# Designing a Minibinder Against Arsenate Reductase

Target, arsenate reductase from Flavobacteriaceae (possibly a single domain of it): MKKVLYLSTCNTCKRILSEVNTEGFELQDTKKTPASKEDIELLRQHVDSYEALINRRAQLWQKRGLKNQDLSEEDYKALLLEHYSFIKRPIFIDGNQVFIGNSKKVVEALKVHLGE

Starting binder, 89 residues: GSEEEEDLIDFYDDVWEQVEEDEEKDKVFEEVSKVMNGEKMDFSAEEKEKILKIFKEVLKEHVKEEGSEEVEEKAKKLIEYVEEKFEEQ

The two are predicted to dock like this:
Amino acid sequence: MKKVLYLSTCNTCKRILSEVNTEGFELQDTKKTPASKEDIELLRQHVDSYEALINRRAQLWQKRGLKNQDLSEEDYKALLLEHYSFIKRPIFIDGNQVFIGNSKKVVEALKVHLGE
Amino acid sequence: GSEEEEDLIDFYDDVWEQVEEDEEKDKVFEEVSKVMNGEKMDFSAEEKEKILKIFKEVLKEHVKEEGSEEVEEKAKKLIEYVEEKFEEQ
């Protein structure tokens, strides 16, 4: 599978997408097509927890007061399915390799992987 | 409108996600988020000025890093929106 989960209203996502070769990748805008249960379950296989996929720096996270709650993995999974702002972005899925987020380290690794 | 607010919130989240881990900056974004949500905060004039200064500095740095006219325009709109929300306090 070759897929990118991104957010069309996220300028950082658009910049990263413009800097790499996305040929052969399905581009999924999570604002238009929310991440599926299948997408989230696949990602879970590549990280230590559903919590690791959460964007805690989202306005909606603050609005819900989630910082001070004792959340389970099932709670995190439900949040990832609830709203696009809860998911770290972008996420590149290329077979058995997954690149999550927009840090310089992750983007550099992505570029090396894609042969840039 | 609500679509314009949604786009501003998406941009706000984009900027915050890019901020390096920094306790002061995270606190500023948390406080700005509460004001944006209509929560009444007991800020002194000095606290309000400090919060807005740091928030604007982060946005200015983000605009510089992204280097696009679109991001600069979004940053201006977000600053105006947040300042308006602080005035409604």
């Amino acid at each position: 599978m070759k897929k990118v989960l991104y957010l069309s209203t996220c300028n950082t996502c658009k910049r990263i997408l413009s800097e790499v070769n996305t040929e052969g990748f399905e581009l999924q805008d999570t604002k238009k097509t929310p991440a599926s249960k299948e997408d989230i379950e696949l990602l879970r296989q590549h990280v230590d927890s559903y919590e690791a996929l959460i964007n805690r720096r989202a306005q909606l996270w603050q609005k819900r007061g989630l910082k001070n709650q004792d959340l389970s993995e099932e709670d995190y999974k439900a949040l990832l399915l609830e709203h696009y702002s809860f998911i770290k972005r972008p996420i590149f899925i290329d077979g058995n390799q997954v690149f999550i987020g927009n840090s310089k380290k992750v983007v550099e690794a992505l570029k090396v992987h894609l042969g840039e | 409108g609500s679509e314009e607010e949604e786009d501003l919130i998406d941009f706000y989240d984009d900027v915050w996600e890019q901020v390096e881990e920094d306790e002061e900056k995270d606190k500023v974004f948390e406080e700005v988020s509460k004001v944006m949500n209509g929560e009444k905060m007991d800020f002194s004039a000095e606290e309000k000025e400090k919060i807005l200064k740091i928030f604007k500095e982060v946005l200015k740095e983000h605009v510089k890093e992204e280097g696009s006219e679109e991001v600069e325009e979004k940053a201006k709109k977000l600053i105006e929106y947040v300042e308006e929300k602080f005035e409604e306090q």

The site on the target was polar and rich in positive charge. It included the stretch from Thr9 to Arg15, the segment from Arg57 to Lys67, and Lys31, Tyr84, Arg89, Asn102 and Lys104. The binder met it chiefly through helix 1, with further contacts from helices 2, 3 and 4.

Every structure and binding effect described here was computed, not measured. Each variant was made from the best design so far, called the baseline, and compared with it.

## 1. Glu17→Met

Glu17, in binder helix 1, formed a salt bridge with target Arg89 and a hydrogen bond with target Asn102. For this binder, Glu17→Met was predicted to help binding greatly, and the variant became the baseline.

Met17 packed against target Asn55 and Arg89, while binder Asp14 took over the salt bridge. A flexible, nonpolar side chain probably suited this spot because a neighbor could pair with the arginine's charge.

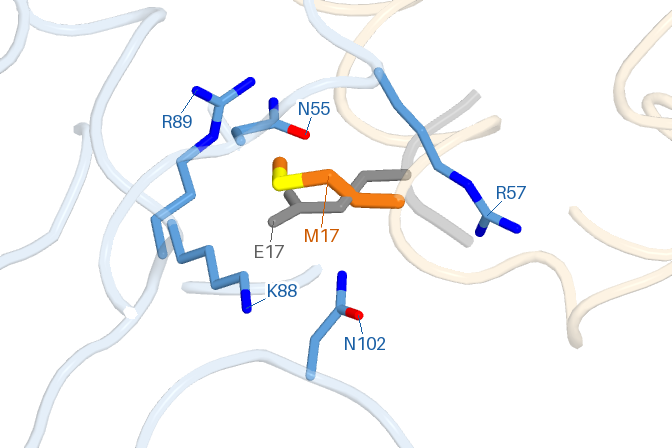
Glu17→Met near target Asn55, Arg89 and Asn102, with the old side chain gray, the new one orange and target residues blue. Dashes in these pictures mark polar contacts in a single prediction; the description keeps to bonds found in a majority of the models.

## 2. Asp10→Glu and Asn37→Glu

Binder Asp10, in helix 1, hydrogen-bonded to target Thr9 and Tyr84, formed a salt bridge with Lys31 and made a backbone hydrogen bond to Arg89. Binder Asn37, in helix 2, hydrogen-bonded to target Gln59 and touched Lys63. Predicted engagement of the target waned, so the baseline stood.

Glu10 kept most of its contacts but lost the bond to Arg89, and Glu37 touched Gln59 without bonding to it. Either longer side chain may have fitted less well.

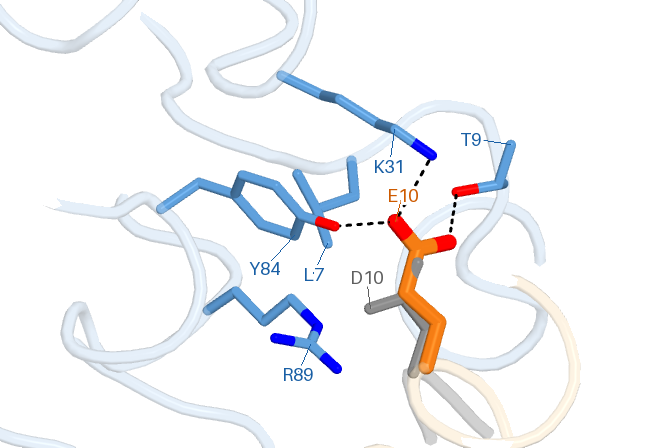
Asp10→Glu near target Thr9, Lys31, Tyr84 and Arg89.

## 3. Gln18→Phe and Ser33→Lys

Binder Gln18, at the end of helix 1, hydrogen-bonded to target Thr12 and rested against Asn102. Binder Ser33, in helix 2, touched target Gln62. Predicted binding went down sharply, and both mutations were dropped.

Phe18 packed on Thr12 and Asn102 but could not supply the hydrogen bond. Lys33 touched Gln59 and Gln62, bringing positive charge toward an already basic surface. Either could explain the loss.

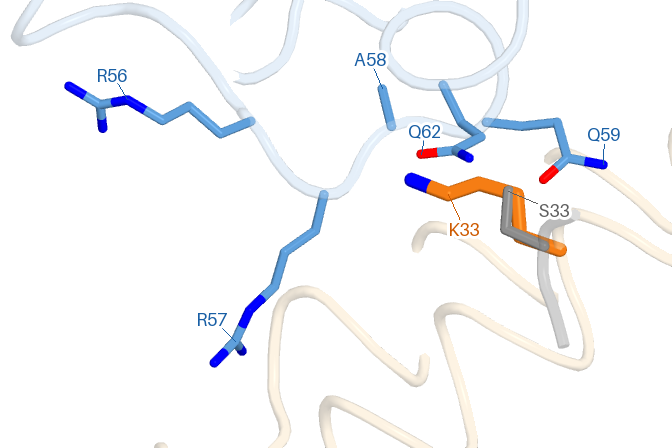
Ser33→Lys near target Arg57, Gln59 and Gln62.

## 4. Glu65→Ile

Glu65, in binder helix 3, formed a salt bridge with target Lys104. Our calculations indicated that Glu65→Ile was roughly neutral toward complex formation, and it was not kept.

Ile65 only grazed target Arg15. The lost salt bridge apparently contributed little, as is common for charge pairs exposed to water.

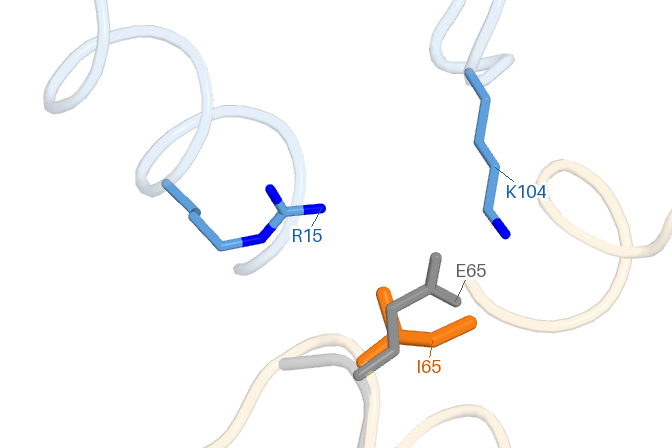
Glu65→Ile near target Arg15 and Lys104.

## 5. Asp26→Ser and Lys74→Ile

Binder Asp26, in helix 2, formed a salt bridge with target Arg57. Binder Lys74, in helix 4, hydrogen-bonded to target Asn11 and the backbone of Thr9. Together, these mutations were predicted to hinder binding severely and were discarded.

Neither new residue held a stable contact with the target. Binder Glu20 paired with Arg57 instead, but binder Trp16 and Val19 lost their backbone hydrogen bonds to it. Releasing two separate anchors probably cost more than the new pair returned.

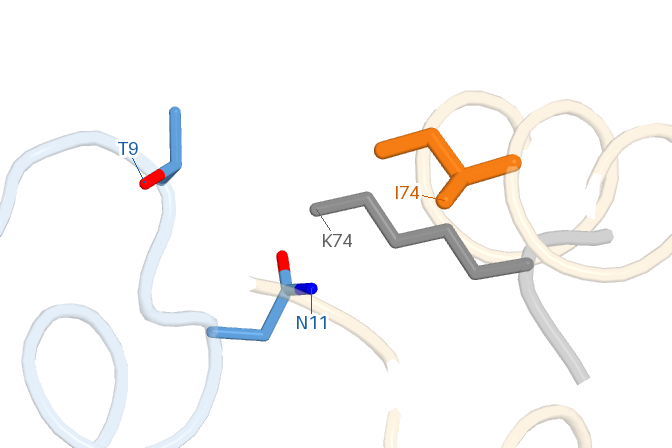
Lys74→Ile near target Thr9 and Asn11.

## 6. Ser33→Glu

Binder Ser33 lay against target Gln62. Modelled engagement by the Ser33→Glu variant weakened, and the serine stayed.

Glu33 hydrogen-bonded to Gln62 and the backbone of target Gln59, but binder Tyr12 lost its packing on Gln59 and binder Asn37 its hydrogen bond to it. Since lysine had also appeared in a poorer variant, length may have mattered here more than charge.

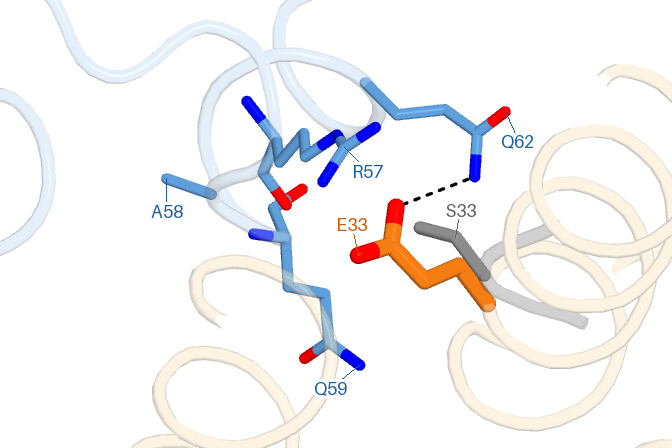
Ser33→Glu near target Gln59 and Gln62.

## 7. Ile9→Asn and Trp16→Asp

In binder helix 1, Ile9 packed on target Gln59, while Trp16 lay against target Arg57 and made a backbone hydrogen bond to it. Computed binding fell steeply, leaving the baseline unchanged.

Asn9 still touched Gln59, and Asp16 formed a salt bridge with Arg57. However, the backbone bonds from binder positions 16 and 19 to Arg57 disappeared. An aromatic ring may have positioned the arginine better than a charge did, although Ile9→Asn could share the responsibility.

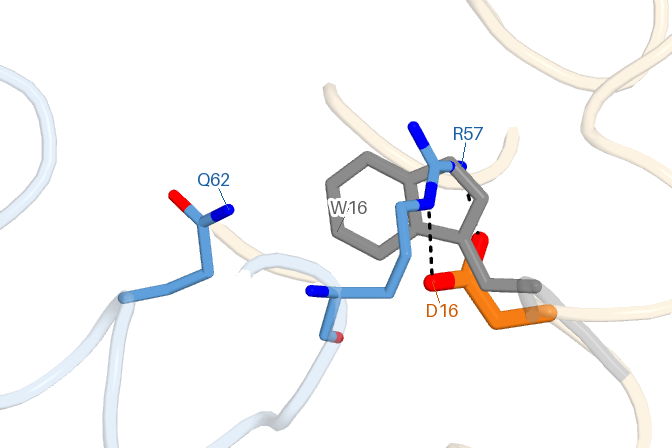
Trp16→Asp near target Arg57 and Gln62.

## 8. Asp26→Asn

This mutation kept the size of binder Asp26 but removed the charge that paired with target Arg57. Our calculations indicated that it disfavored complex formation, so Asp26 was retained.

Asn26 made only a neutral hydrogen bond to Arg57, and the arginine's backbone-bonding partner shifted from binder Val19 to Glu20. The charge itself therefore seemed to matter, consistent with the serine in variant 5.

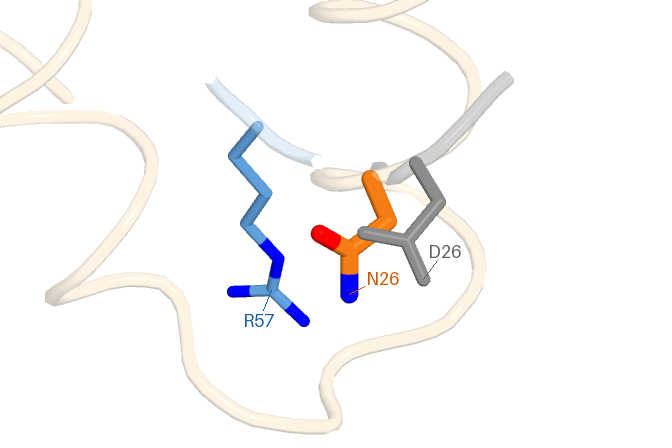
Asp26→Asn beside target Arg57.

## 9. Asp10→Leu

Binder Asp10 linked target Thr9, Lys31, Tyr84 and Arg89. For this binder, Asp10→Leu was expected to impair binding badly, and it was set aside.

Leu10 kept only the packing on Tyr84, and binder Asp7 lost its own salt bridge to Lys31. Leucine resembles aspartate in shape, so the penalty most likely came from placing hydrocarbon among groups that needed polar partners.

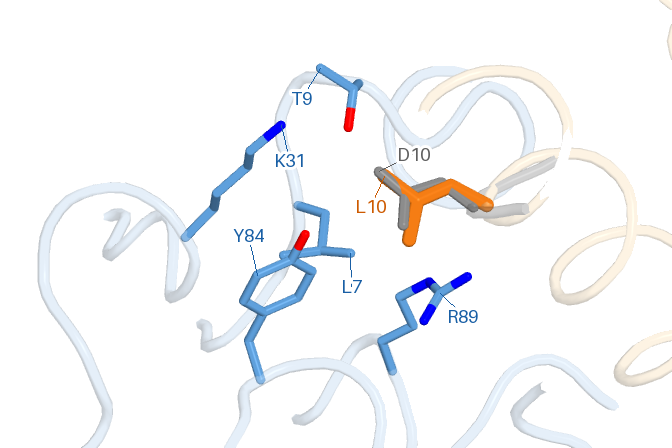
Asp10→Leu near target Thr9, Lys31, Tyr84 and Arg89.

## 10. Asp10→Thr and Val19→Phe

Binder Asp10 held the same polar network, and Val19, in the loop after helix 1, made a backbone hydrogen bond to target Arg57. Predicted engagement declined, and neither mutation was carried forward.

Phe19 preserved the backbone bond, whereas Thr10 merely touched target Thr9. The missing carboxylate was the likelier cause, though the pairing left this unproven.

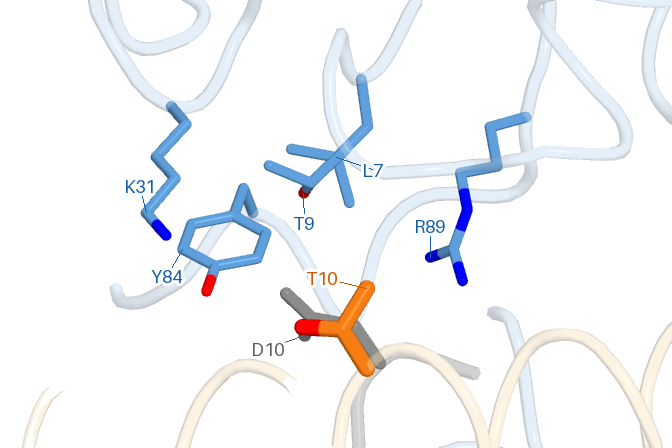
Asp10→Thr near target Thr9, Lys31 and Tyr84.

## 11. Asp14→Ile and Glu66→Asp

Binder Asp14, in helix 1, packed on target Cys10 and formed a salt bridge with Arg89. Binder Glu66, in helix 3, hydrogen-bonded to target Thr12 and paired with Arg15. Predicted binding dropped drastically, and the baseline remained.

The calculation gave no reliable arrangement of the complex, so new contacts could not be assigned. Removing one carboxylate and shortening the reach of another may have unsettled the interface.

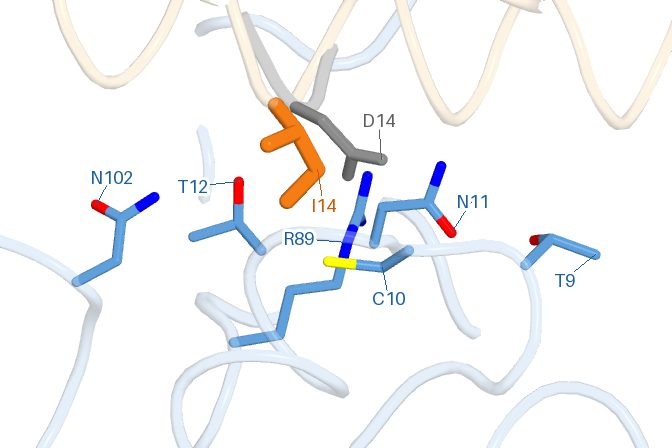
Asp14→Ile near target Cys10, Asn11, Thr12 and Arg89.

## 12. Gln18→Met and Ser33→Lys

Binder Gln18 hydrogen-bonded to target Thr12, and binder Ser33 touched target Gln62. Our calculations indicated that this pair strongly disfavored complex formation, and it was not adopted.

Met18 packed on target Thr12 and Asn102 without a hydrogen bond. Lys33 bonded to the backbone of target Arg57, but binder Tyr12 lost contact with Gln59. As in variant 3, a nonpolar residue 18 came with Lys33, so their effects could not be separated.

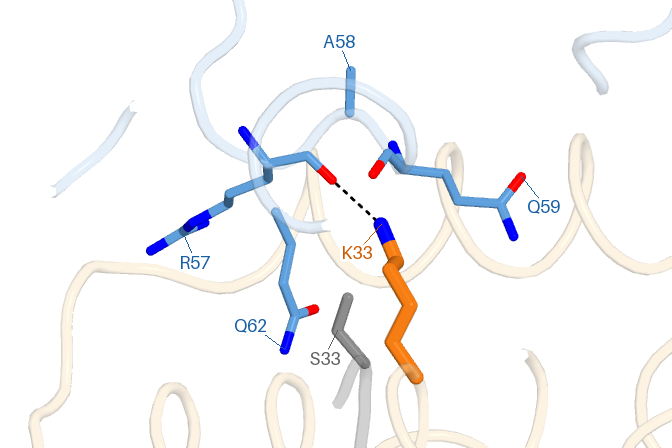
Ser33→Lys near target Arg57, Ala58, Gln59 and Gln62.

## 13. Met17→Gln

Binder Met17 packed against target Asn55 and Arg89. Met17→Gln was predicted to hinder binding, so methionine stayed.

Gln17 touched only Asn55, and binder Asp14 lost its salt bridge to Arg89. Both glutamate and glutamine thus fared worse than methionine, suggesting that nonpolar packing, beyond simple removal of charge, was what counted.

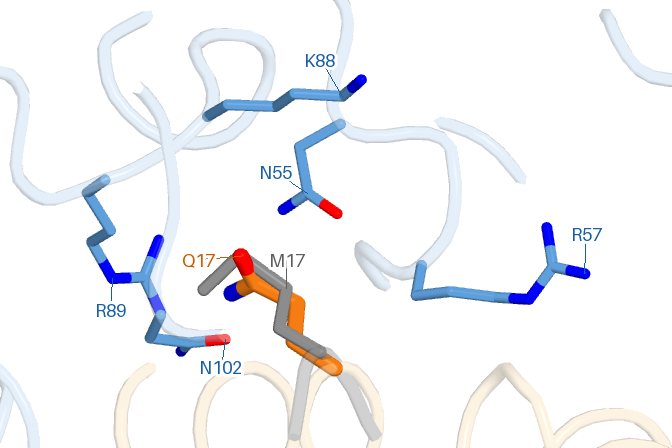
Met17→Gln near target Asn55, Arg89 and Asn102.

## 14. Gln18→Asn and Lys74→Arg

Binder Gln18 bonded to target Thr12 and touched Asn102, while binder Lys74 bonded to target Asn11 and the Thr9 backbone. Modelled engagement intensified, and this variant became the baseline.

Asn18 hydrogen-bonded to both Thr12 and Asn102, and Arg74 kept the lysine's bonds. Binder Asp14 exchanged its salt bridge with Arg89 for hydrogen bonds to Thr12 and the Asn11 backbone. A closer polar fit around this stretch was a plausible reason, but neither mutation could be credited alone.

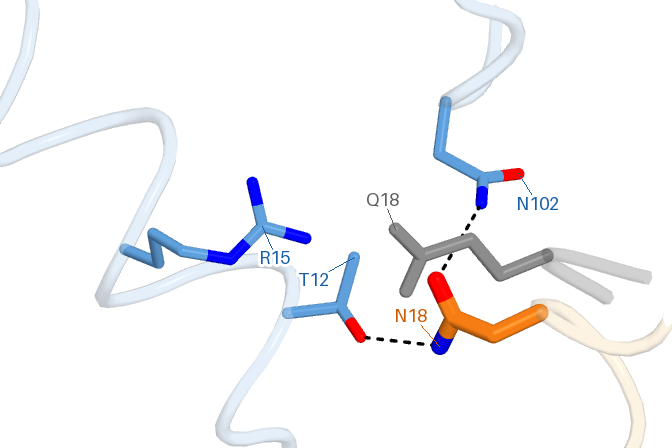
Gln18→Asn near target Thr12 and Asn102.

## 15. Asp14→Ser and Arg74→Lys

Binder Asp14 now packed on target Cys10 and bonded to Asn11 and Thr12, while binder Arg74 bonded to target Thr9 and Asn11. Computed binding went down, and the baseline was kept.

Ser14 still touched Cys10 and bonded to target Arg89, but let go of Asn11 and Thr12. Lys74 lost its hydrogen bonds and sat near the like charge of target Lys14. Both changes probably loosened the hold on the same stretch.

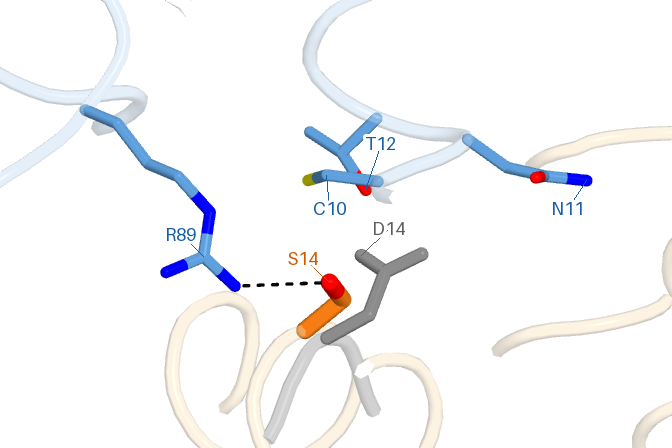
Asp14→Ser near target Cys10, Asn11, Thr12 and Arg89.

## 16. Trp16→Tyr and His62→Phe

Binder Trp16 packed on target Arg57 and Gln62 and made a backbone hydrogen bond to Arg57. Binder His62, in helix 3, had no persistent target contact. Our calculations indicated that the pair favored complex formation, and both mutations were kept.

Tyr16 preserved the Arg57 contacts, while Phe62 only brushed target Thr12. Binder Tyr12 gained a hydrogen bond to target Gln62, and binder Ser33 gained bonds to target Gln59. The smaller ring may have let these neighbors settle, though Phe62 could also have contributed.

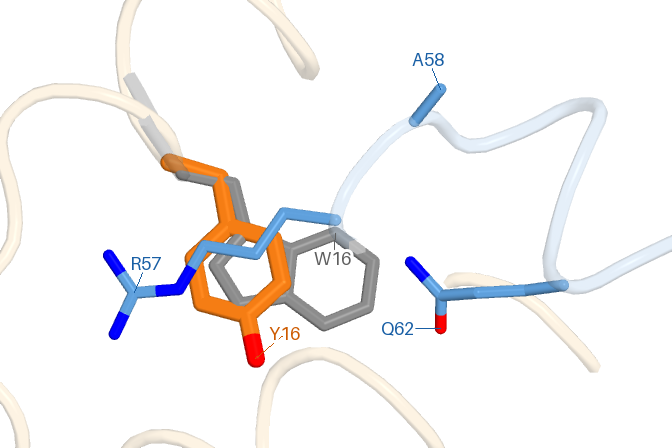
Trp16→Tyr near target Arg57, Ala58 and Gln62.

## What the target wanted from a binder

Variant 16 was the best design overall. It carried Trp16→Tyr, Glu17→Met, Gln18→Asn, His62→Phe and Lys74→Arg, had a confidently modelled interface, and was predicted to bind far better than the starting design.

Final binder: GSEEEEDLIDFYDDVYMNVEEDEEKDKVFEEVSKVMNGEKMDFSAEEKEKILKIFKEVLKEFVKEEGSEEVEERAKKLIEYVEEKFEEQ

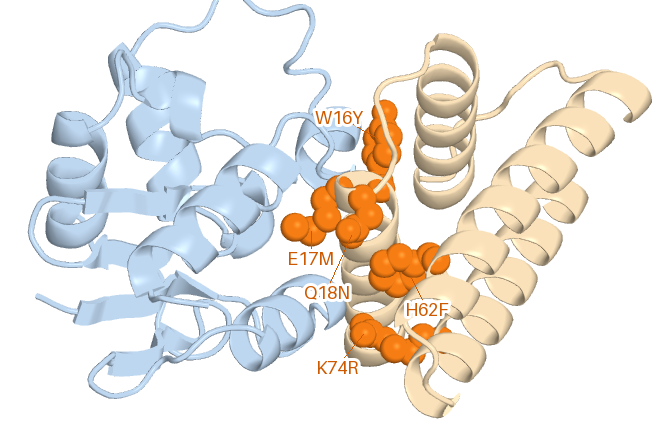
The final complex, with the target pale blue, the binder pale orange and side chains that differ from the start as orange spheres.

The predictions favored short, acidic binder residues at particular places: Asp10 among target Thr9, Lys31 and Tyr84, and Asp26 against target Arg57. They also favored nonpolar methionine at binder position 17, beside target Arg89, and a small serine at 33, beside target Gln59 and Gln62.

On the weaker evidence of paired mutations, they favored an aromatic ring at binder position 16 against target Arg57. The same kind of evidence supported Asp14, Asn18 and Arg74 as hydrogen-bonding partners for the target's Thr9 to Thr12 stretch.

The changes to avoid, by these predictions, were removing the charge at binder position 10 or 26, making 17 polar and lengthening 33. Nonpolar residues at 14, 18 or 74 were also suspect. Charge pairing alone was a poor guide, since the salt bridge at binder position 65 appeared dispensable and the one at 17 was better replaced by packing.